The starting design is a nanobody (VHH) against a CdiI immunity protein domain-containing protein from Neisseria.

Target sequence: MKKDFIVYGQEQRDIVAGGISAVAAVLLEGSEESKRSLLFCLDYYLDPYYGCLHPDSDGIFILLQQCFLTEPSSEVRADIMQLLSDYCDCPLDVLRRYLPDVPKEWREDVLRLLAEP

Starting design: QVQLVESGGGVVQPGRSLRLSCAASGFIFLTLQDGWYRQAPGKQRELVASIFVALGRTNYADSVKGRFTISRDNSKNTMYLQMNSLKPEDTAVYYCATEGLGSTRLTDYWGQGTQVTVSS

Modelled complex:
């Protein structure tokens, strides 16, 4: 399998600075490349280690769960799952409520995520 | 700030139709689920219909399946309930509700209600 190099720059940082509605516009309507670059940028802003935790982070985790349910790209879904697994210690209420809507190939991964303390 | 307003209620004879509308004012930047609820005199509020907005998946109470249809017009930020073949037991105050992100927290927003009366 071929691995893509994902890069981000000032464009992605500006989108994140624009708040959750700007992030949502890209994650719901953007190209696969735009989504992946933004998700890579979010890795910095959702990690509390860097001291730059986004003020909308709780809402972004809700958004990520909904995007996971609708996303056609396996690569983008994997990027979303990585962020949720790495940083979300909140209830995953959207994925829990809509578990029957999770694509079959992802159900084991989502179930493992929902079982984590 | 966010306000839902129902319209389209009234008094109709059994077998007739009504279309309820619910318009949102204020800002909800992501809508997760829309719903219609009803409360008949002396009864608890019950879910009538819901839609998971992102996937368009609908659910209906057994008592209204095949007669009622929930829908949404995203361009107008308005949800609808088409009620066909109305029965006297459909008499109730109907409420629209939305679960969404108007800020950083998932919040439930409710309308004030519209009366539907089905009588012969």
């Amino acid at each position: 399998m071929k691995k893509d190099f994902i890069v981000y720059g000032q464009e992605q940082r500006d989108i994140v600075a624009g708040g959750i509605s700007a992030v949502a516009a890209v994650l719901l309507e953007g190209s696969e490349e735009s989504k992946r670059s933004l998700l890579f940028c979010l890795d910095y802003y959702l990690d509390p280690y860097y001291g730059c935790l986004h003020p909308d982070s709780d809402g972004i985790f809700i958004l990520l769960q909904q995007c996971f349910l609708t996303e056609p790209s396996s690569e983008v879904r994997a990027d979303i799952m990585q962020l949720l697994s790495d940083y979300c210690d909140c209830p995953l209420d959207v994925l829990r409520r809509y578990l029957p809507d999770v694509p079959k190939e992802w159900r084991e991964d989502v179930l493992r995520l929902l079982a984590e303390p | 700030q966010v306000q839902l307003v129902e319209s389209g209620g009234g008094v109709v004879q059994p077998g007739r139709s009504l279309r309820l509308s619910c318009a949102a004012s204020g800002f909800i930047f992501l809508t997760l689920q829309d719903g219609w609820y009803r409360q008949a005199p002396g009864k608890q509020r019950e879910l009538v219909a819901s839609i998971f907005v992102a996937l368009g998946r609908t659910n209906y109470a057994d008592s209204v399946k095949g007669r009622f249809t929930i829908s949404r017009d995203n361009s107008k930020n308005t949800m609808y309930l088409q009620m066909n073949s109305l029965k006297p037991e459909d008499t109730a105050v109907y409420y629209c509700a939305t679960e969404g992100l108007g800020s950083t927290r998932l919040t439930d927003y409710w309308g004030q209600g519209t009366q539907v009366t089905v009588s012969s």

All structures and outcomes here are computed, and none has been checked by experiment. Numbering runs sequentially along each chain rather than following an antibody scheme.

The binder sits on a mostly helical surface. In CDR1, F29 lies against target I20 and S21, L30 against L63 and Q66, and L32 against V94 and Y98, while Q33 hydrogen-bonds to target Y98. In CDR2, F52 meets target L69 and Y98, A54 meets Q66, L55 meets T70 and D101, and R57 forms a salt bridge with D101. In CDR3, E99 pairs with target R97, L101 and L106 rest on target I62, and T104 touches target D56 while making a backbone hydrogen bond to G59.

Each design is made from the template, meaning the best design so far. Mutations always refer to the binder.

## Design 1: L32->Y

L32 in CDR1 lies against target V94 and Y98. With tyrosine in its place, the predicted effect is negative. The complex cannot be modelled reliably, so the new contacts are unknown, but a long, rigid ring may not fit a space that suits leucine.

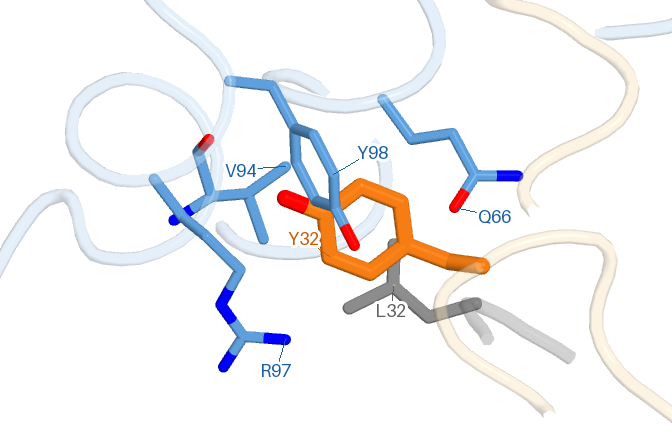
L32->Y laid onto the template's pose near target Q66, V94, R97 and Y98, with the old side chain gray, the new one orange and target residues blue. In every panel, a dashed line is a polar contact in that particular model; the discussion ignores those that don't recur across predictions.

## Design 2: L55->I

L55 touches target T70 and D101, and isoleucine keeps its size while moving the branch next to the backbone. The design is expected to be a weaker binder. It has no dependable placement on the target, leaving only the inference that shape matters here as well as hydrophobicity.

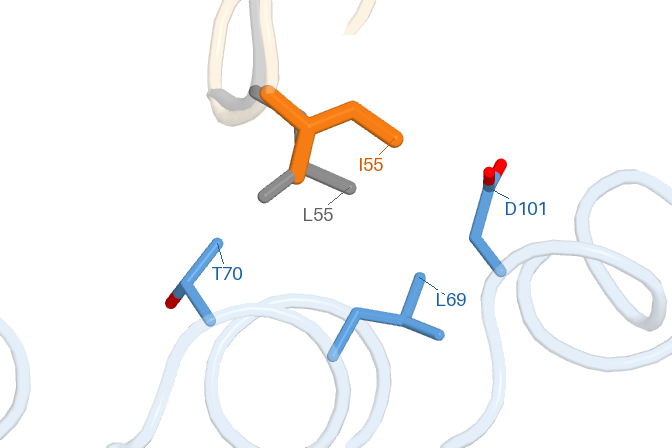
L55->I beside target L69, T70 and D101.

## Design 3: R57->H

Histidine replaces the arginine that forms a salt bridge with target D101. Predicted binding is about the same, and the template keeps R57. H57 hydrogen-bonds to D101, which suggests that a shorter polar partner can also satisfy this carboxylate.

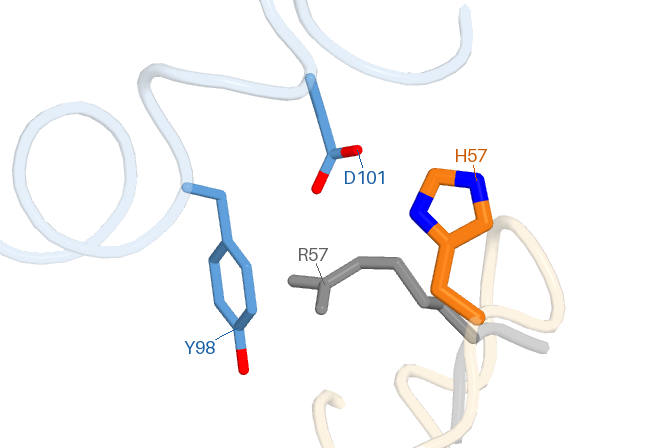
R57->H beside target Y98 and D101.

## Design 4: F29->W

F29 rests on target I20 and S21, and tryptophan enlarges its aromatic surface. This is expected to hurt. No trustworthy binding geometry emerges, though the double ring may be too bulky to sit against this helix.

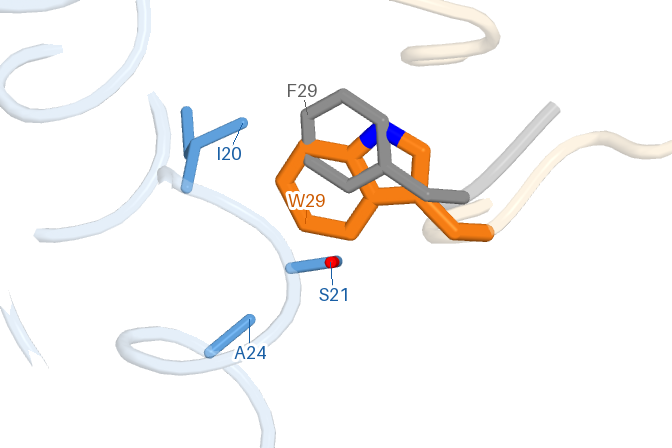
F29->W beside target I20, S21 and A24.

## Design 5: R57->F + L101->G

R57 pairs with target D101, while the binder's L101 contacts target I62. Replacing them with phenylalanine and glycine has a negative predicted effect, and the binder's position becomes uncertain. Phenylalanine offers the carboxylate neither a charge nor a conventional hydrogen bond, and glycine removes a hydrophobic side chain while loosening CDR3. Either could be responsible.

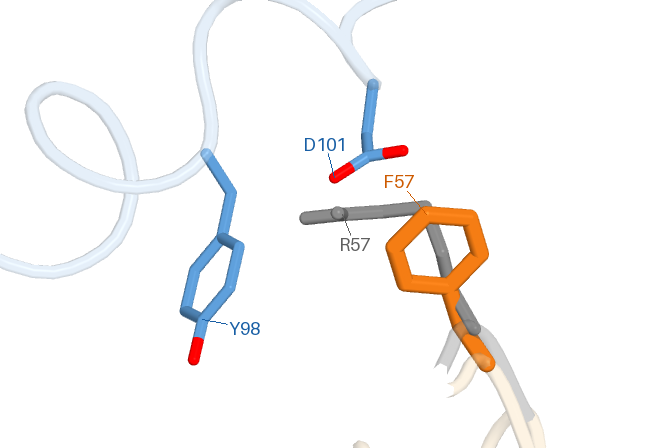
R57->F laid onto the template's pose, with target Y98 and D101.

## Design 6: E99->D

E99 makes the salt bridge to target R97, and aspartate carries the same charge on a chain one carbon shorter. A weaker binder is expected. The modelled complex is too uncertain to show what becomes of the bridge, but glutamate's reach may be needed to make it.

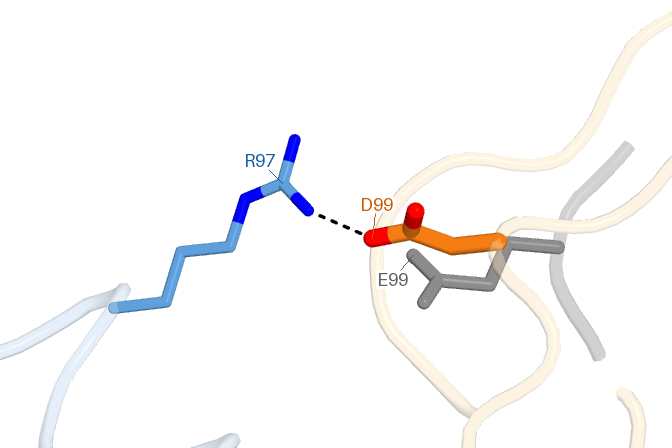
E99->D beside target R97.

## Design 7: F52->S

Small, polar serine replaces the CDR2 ring that lies against target L69 and Y98. The mutation is expected to hurt. Its contacts cannot be assigned with confidence, although losing nonpolar cover for these target residues is a plausible cause.

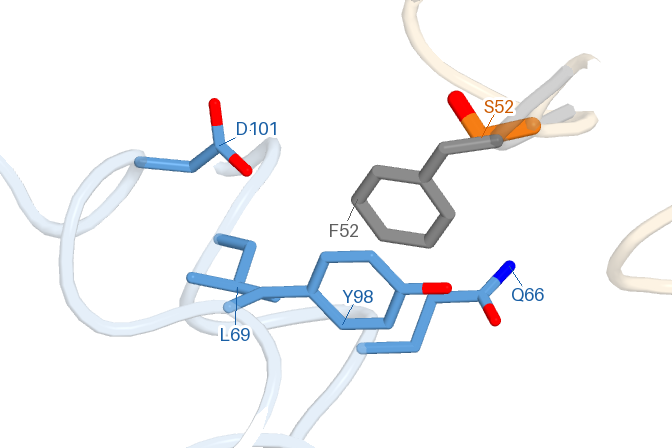
F52->S laid onto the template's pose, with target Q66, L69, Y98 and D101.

## Design 8: F52->P

The same phenylalanine, in contact with target L69 and Y98, now becomes proline. The predicted effect is negative, again without a reliable arrangement of the two chains. Proline is nonpolar, but it restricts the backbone and lacks an amide hydrogen, so it may distort the start of CDR2.

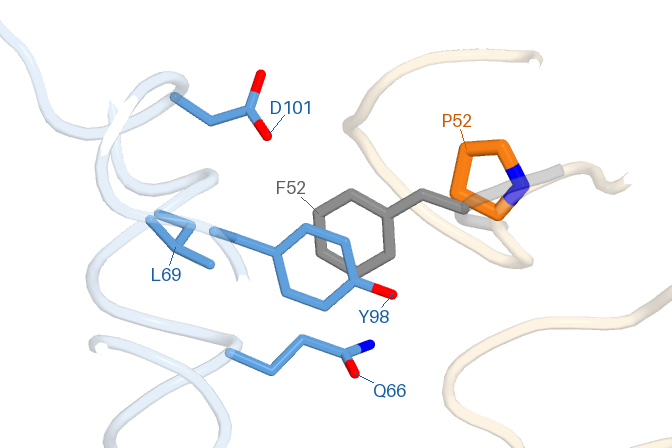
F52->P laid onto the template's pose, with target Q66, L69, Y98 and D101.

## Design 9: F29->D + L101->V

F29 contacts target I20 and S21, and L101 contacts target I62. Shortening both, with an acid at position 29, leaves predicted binding roughly unchanged, so the starting design remains the template. D29 still touches I20 and V101 still touches I62, while binder L30 loses target Q66. The ring at 29 seems dispensable, but a neutral pair can hide a gain offset by a loss.

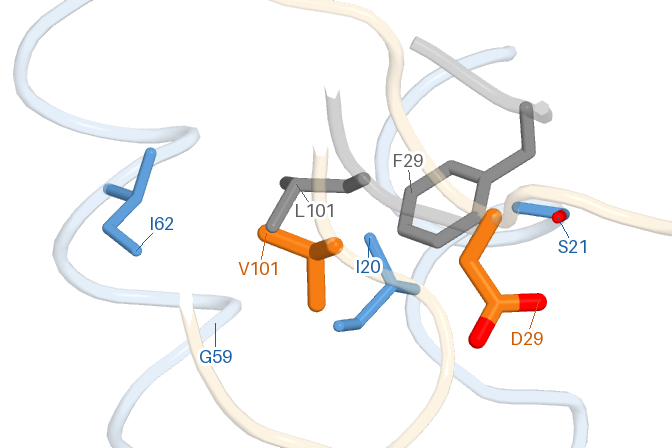
F29->D + L101->V with target I20, S21, G59 and I62.

## Design 10: F29->V

Valine replaces the ring lying on target I20 and S21. The design is expected to be a far stronger binder and becomes the template. V29 keeps the I20 contact and gives up S21. In CDR3, L101 gains contact with target G59, and T104 no longer rests on target D56. A compact hydrophobic group probably fits I20 better than phenylalanine or tryptophan does, without the cost of putting aspartate's charge against it.

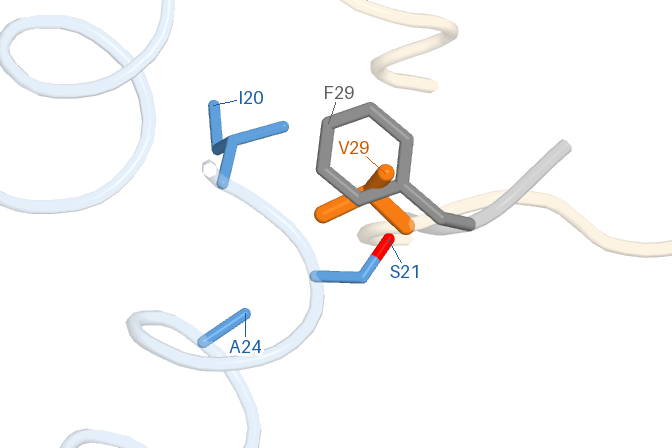
F29->V beside target I20, S21 and A24.

## Design 11: Q33->Y + S103->T

Q33 hydrogen-bonds to target Y98, and S103 only grazes target I20 and G59. Together these mutations are expected to hurt. Y33 loses the hydrogen bond and hardly meets Y98, binder L32 also loses Y98, and T103 settles against I20. The disruption around Y98 looks the likelier cause, though the pair does not isolate it.

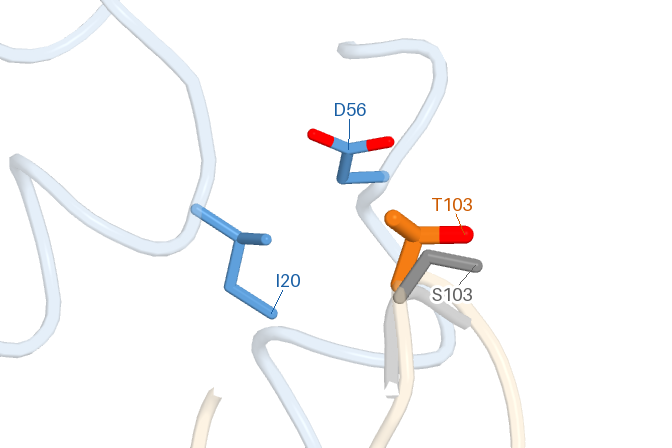
S103->T beside target I20 and D56.

## Design 12: L55->V

L55, against target T70 and D101, is shortened to valine. The predicted effect is neutral, and leucine stays. V55 retains only D101, while binder T31 gains a backbone hydrogen bond to target Q66 that may offset the loss of T70. Valine branches next to the backbone just as isoleucine does, so that feature alone cannot explain design 2.

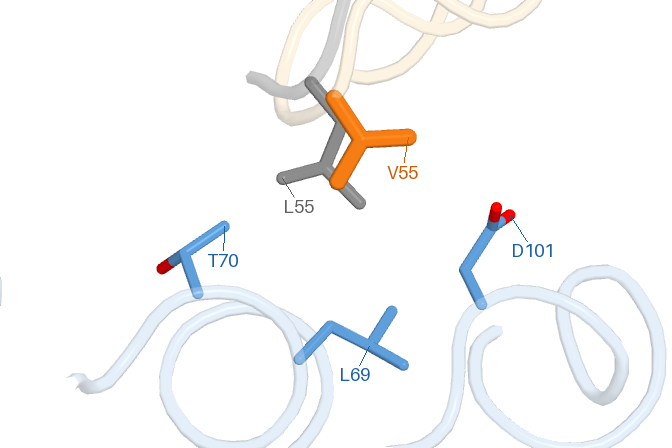
L55->V beside target L69, T70 and D101.

## Design 13: T104->S

T104 is hydrogen-bonded to target G59, backbone to backbone. Removing its methyl group is expected to make little difference, and the mutation is not kept. S104 makes the same bond, as is reasonable for an interaction that does not use the side chain.

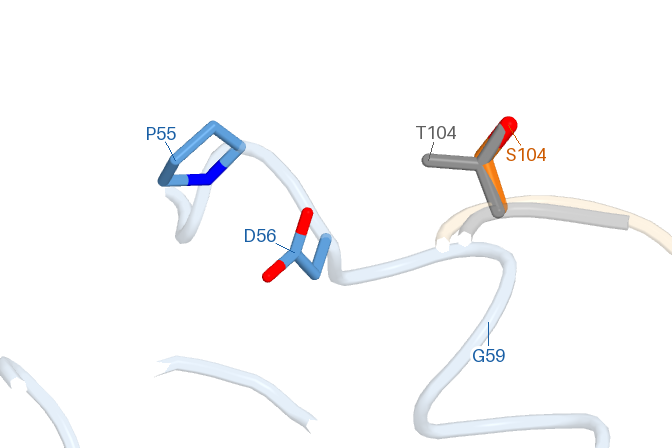
T104->S beside target P55, D56 and G59.

## Design 14: T31->A + L101->A

T31 just brushes target Q66, whereas L101 in this template lies against target I20, G59 and I62. With alanine at both, the predicted effect is strongly negative, and the binder finds no convincing placement. Truncating the leucine removes much more interface and is the likelier cause, but a contribution from position 31 cannot be excluded.

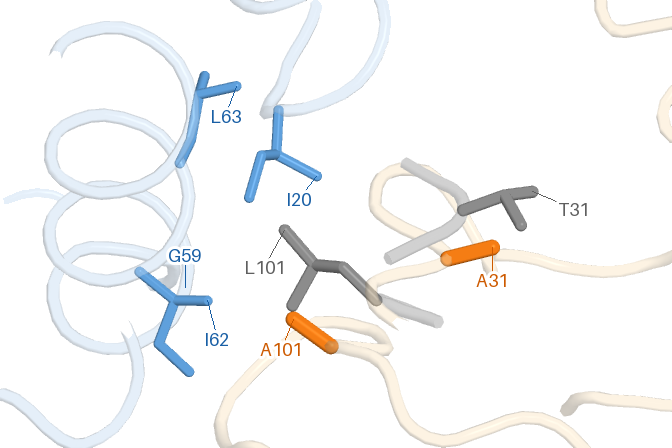
T31->A + L101->A with target I20, G59, I62 and L63.

## Design 15: F52->V + T107->E

F52 contacts target L69 and Y98, while T107 in CDR3 has no persistent partner on the target. The pair is expected to help, and both mutations join V29 in the template.

V52 keeps contact with Y98, E107 makes no lasting contact, and binder L101 gains target L63. Meanwhile, binder L32 loses its contact with Y98, Q33 its hydrogen bond to Y98, and L55 its contact with target T70. Valine may preserve the nonpolar surface that serine lacks without proline's backbone restriction. Still, the contacts do not clearly explain the gain, and neither mutation can be credited alone.

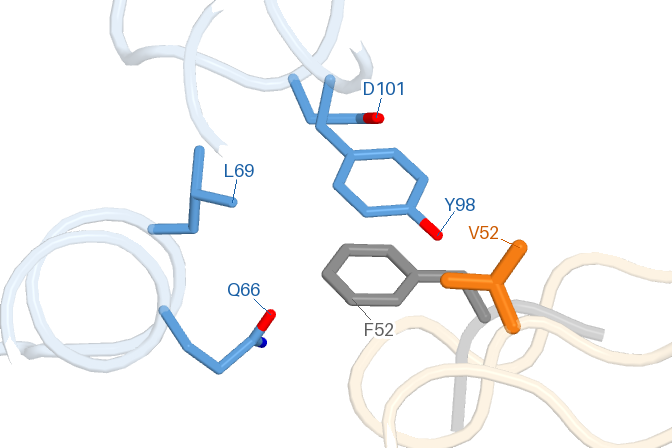
F52->V beside target Q66, L69, Y98 and D101.

## Design 16: L101->V

L101 now spans target I20, G59, I62 and L63. With valine there, the design is expected to be a far weaker binder. V101 reaches only I62, and binder L30 loses target L28, although binder L32 and A54 gain contact with target Q66. Valine appears too short to cover the patch. The same mutation is part of a neutral pair in design 9, where leucine has less contact to lose and the change at 29 may compensate.

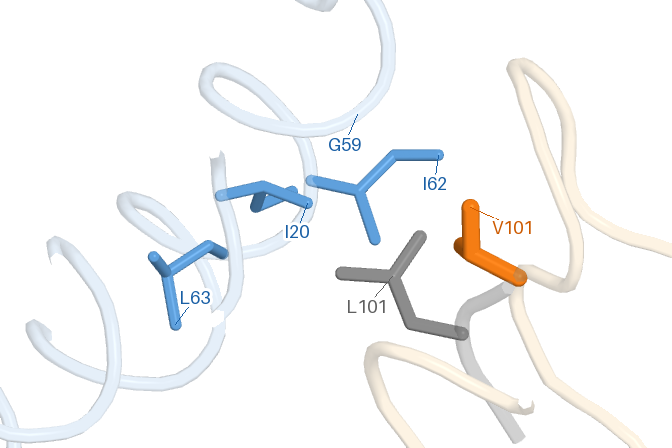
L101->V beside target I20, G59, I62 and L63.

## Design 17: G100->V

G100 lies between E99 and L101 in CDR3 and has no stable contact with the target. The predicted effect of valine is positive, and this design becomes the template. V100 does not engage the target steadily either, and some contacts disappear: binder F27 with target S21, L30 with target L63, and L101 with target I20. The contacts therefore do not explain the result. One possibility is that replacing flexible glycine steadies the loop.

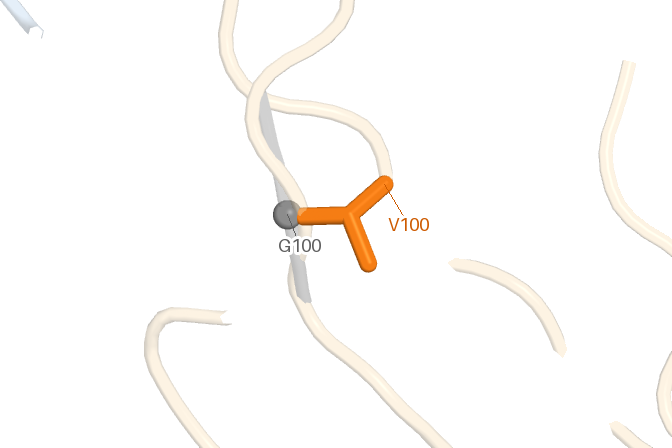
G100->V, with no target residue close enough to be drawn.

## Design 18: S103->T

S103 sits at the fringe of target I20, D56 and G59, and threonine adds a methyl group. Predicted binding is essentially unchanged, so serine stays. T103 rests against D56, but binder T104 loses its backbone hydrogen bond to target G59, and the two changes may cancel.

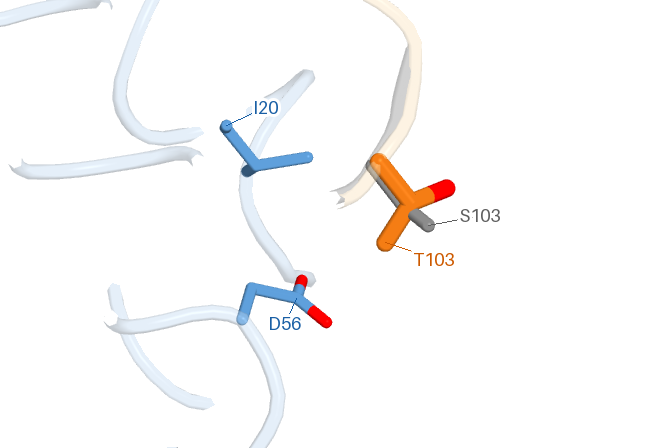
S103->T beside target I20 and D56.

## The final design and what the target favors

The best design is design 17, which carries F29->V + F52->V + G100->V + T107->E. It is expected to be a far stronger binder than the starting design, and its interface is modelled with confidence.

Final design: QVQLVESGGGVVQPGRSLRLSCAASGFIVLTLQDGWYRQAPGKQRELVASIVVALGRTNYADSVKGRFTISRDNSKNTMYLQMNSLKPEDTAVYYCATEVLGSTRLEDYWGQGTQVTVSS

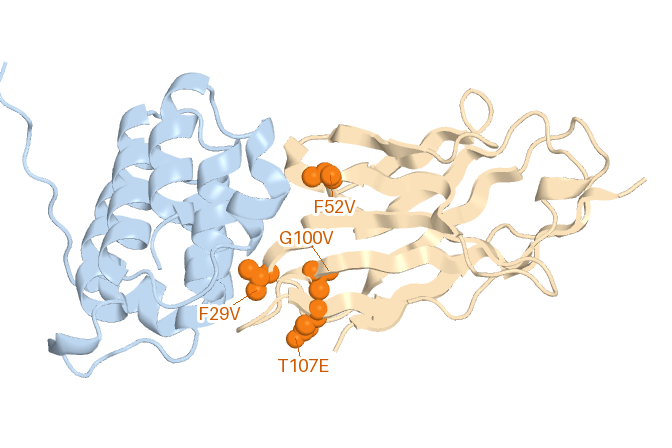
The final complex, with the target pale blue, the binder pale orange and the side chains that differ from the start as orange spheres.

The predictions favor aliphatic side chains sized to fit the target's helices. Binder position 101 does best with leucine, which reaches target I62 and L63, alongside L106 on I62. Position 29 favors compact valine against target I20. Valine also serves at 52 against target Y98, though it is tested only together with E107, and it is preferred over glycine at 100 despite making no steady contact.

Around these, the favored design has glutamate at 99 for target R97, glutamine at 33 for target Y98, and arginine at 57 for target D101, where histidine does about as well. Binder L30 rests on target Q66 and L55 on D101, with valine tolerated at 55. Position 104 binds target G59 through its backbone and accepts threonine or serine.

The predictions argue against tryptophan at 29, tyrosine at 32, serine or proline at 52, isoleucine at 55, a shorter acid at 99, and shortening L101 once it spans its hydrophobic patch. Aromatic replacements at 33 and 57 also look unfavorable, although that evidence comes only from paired mutations.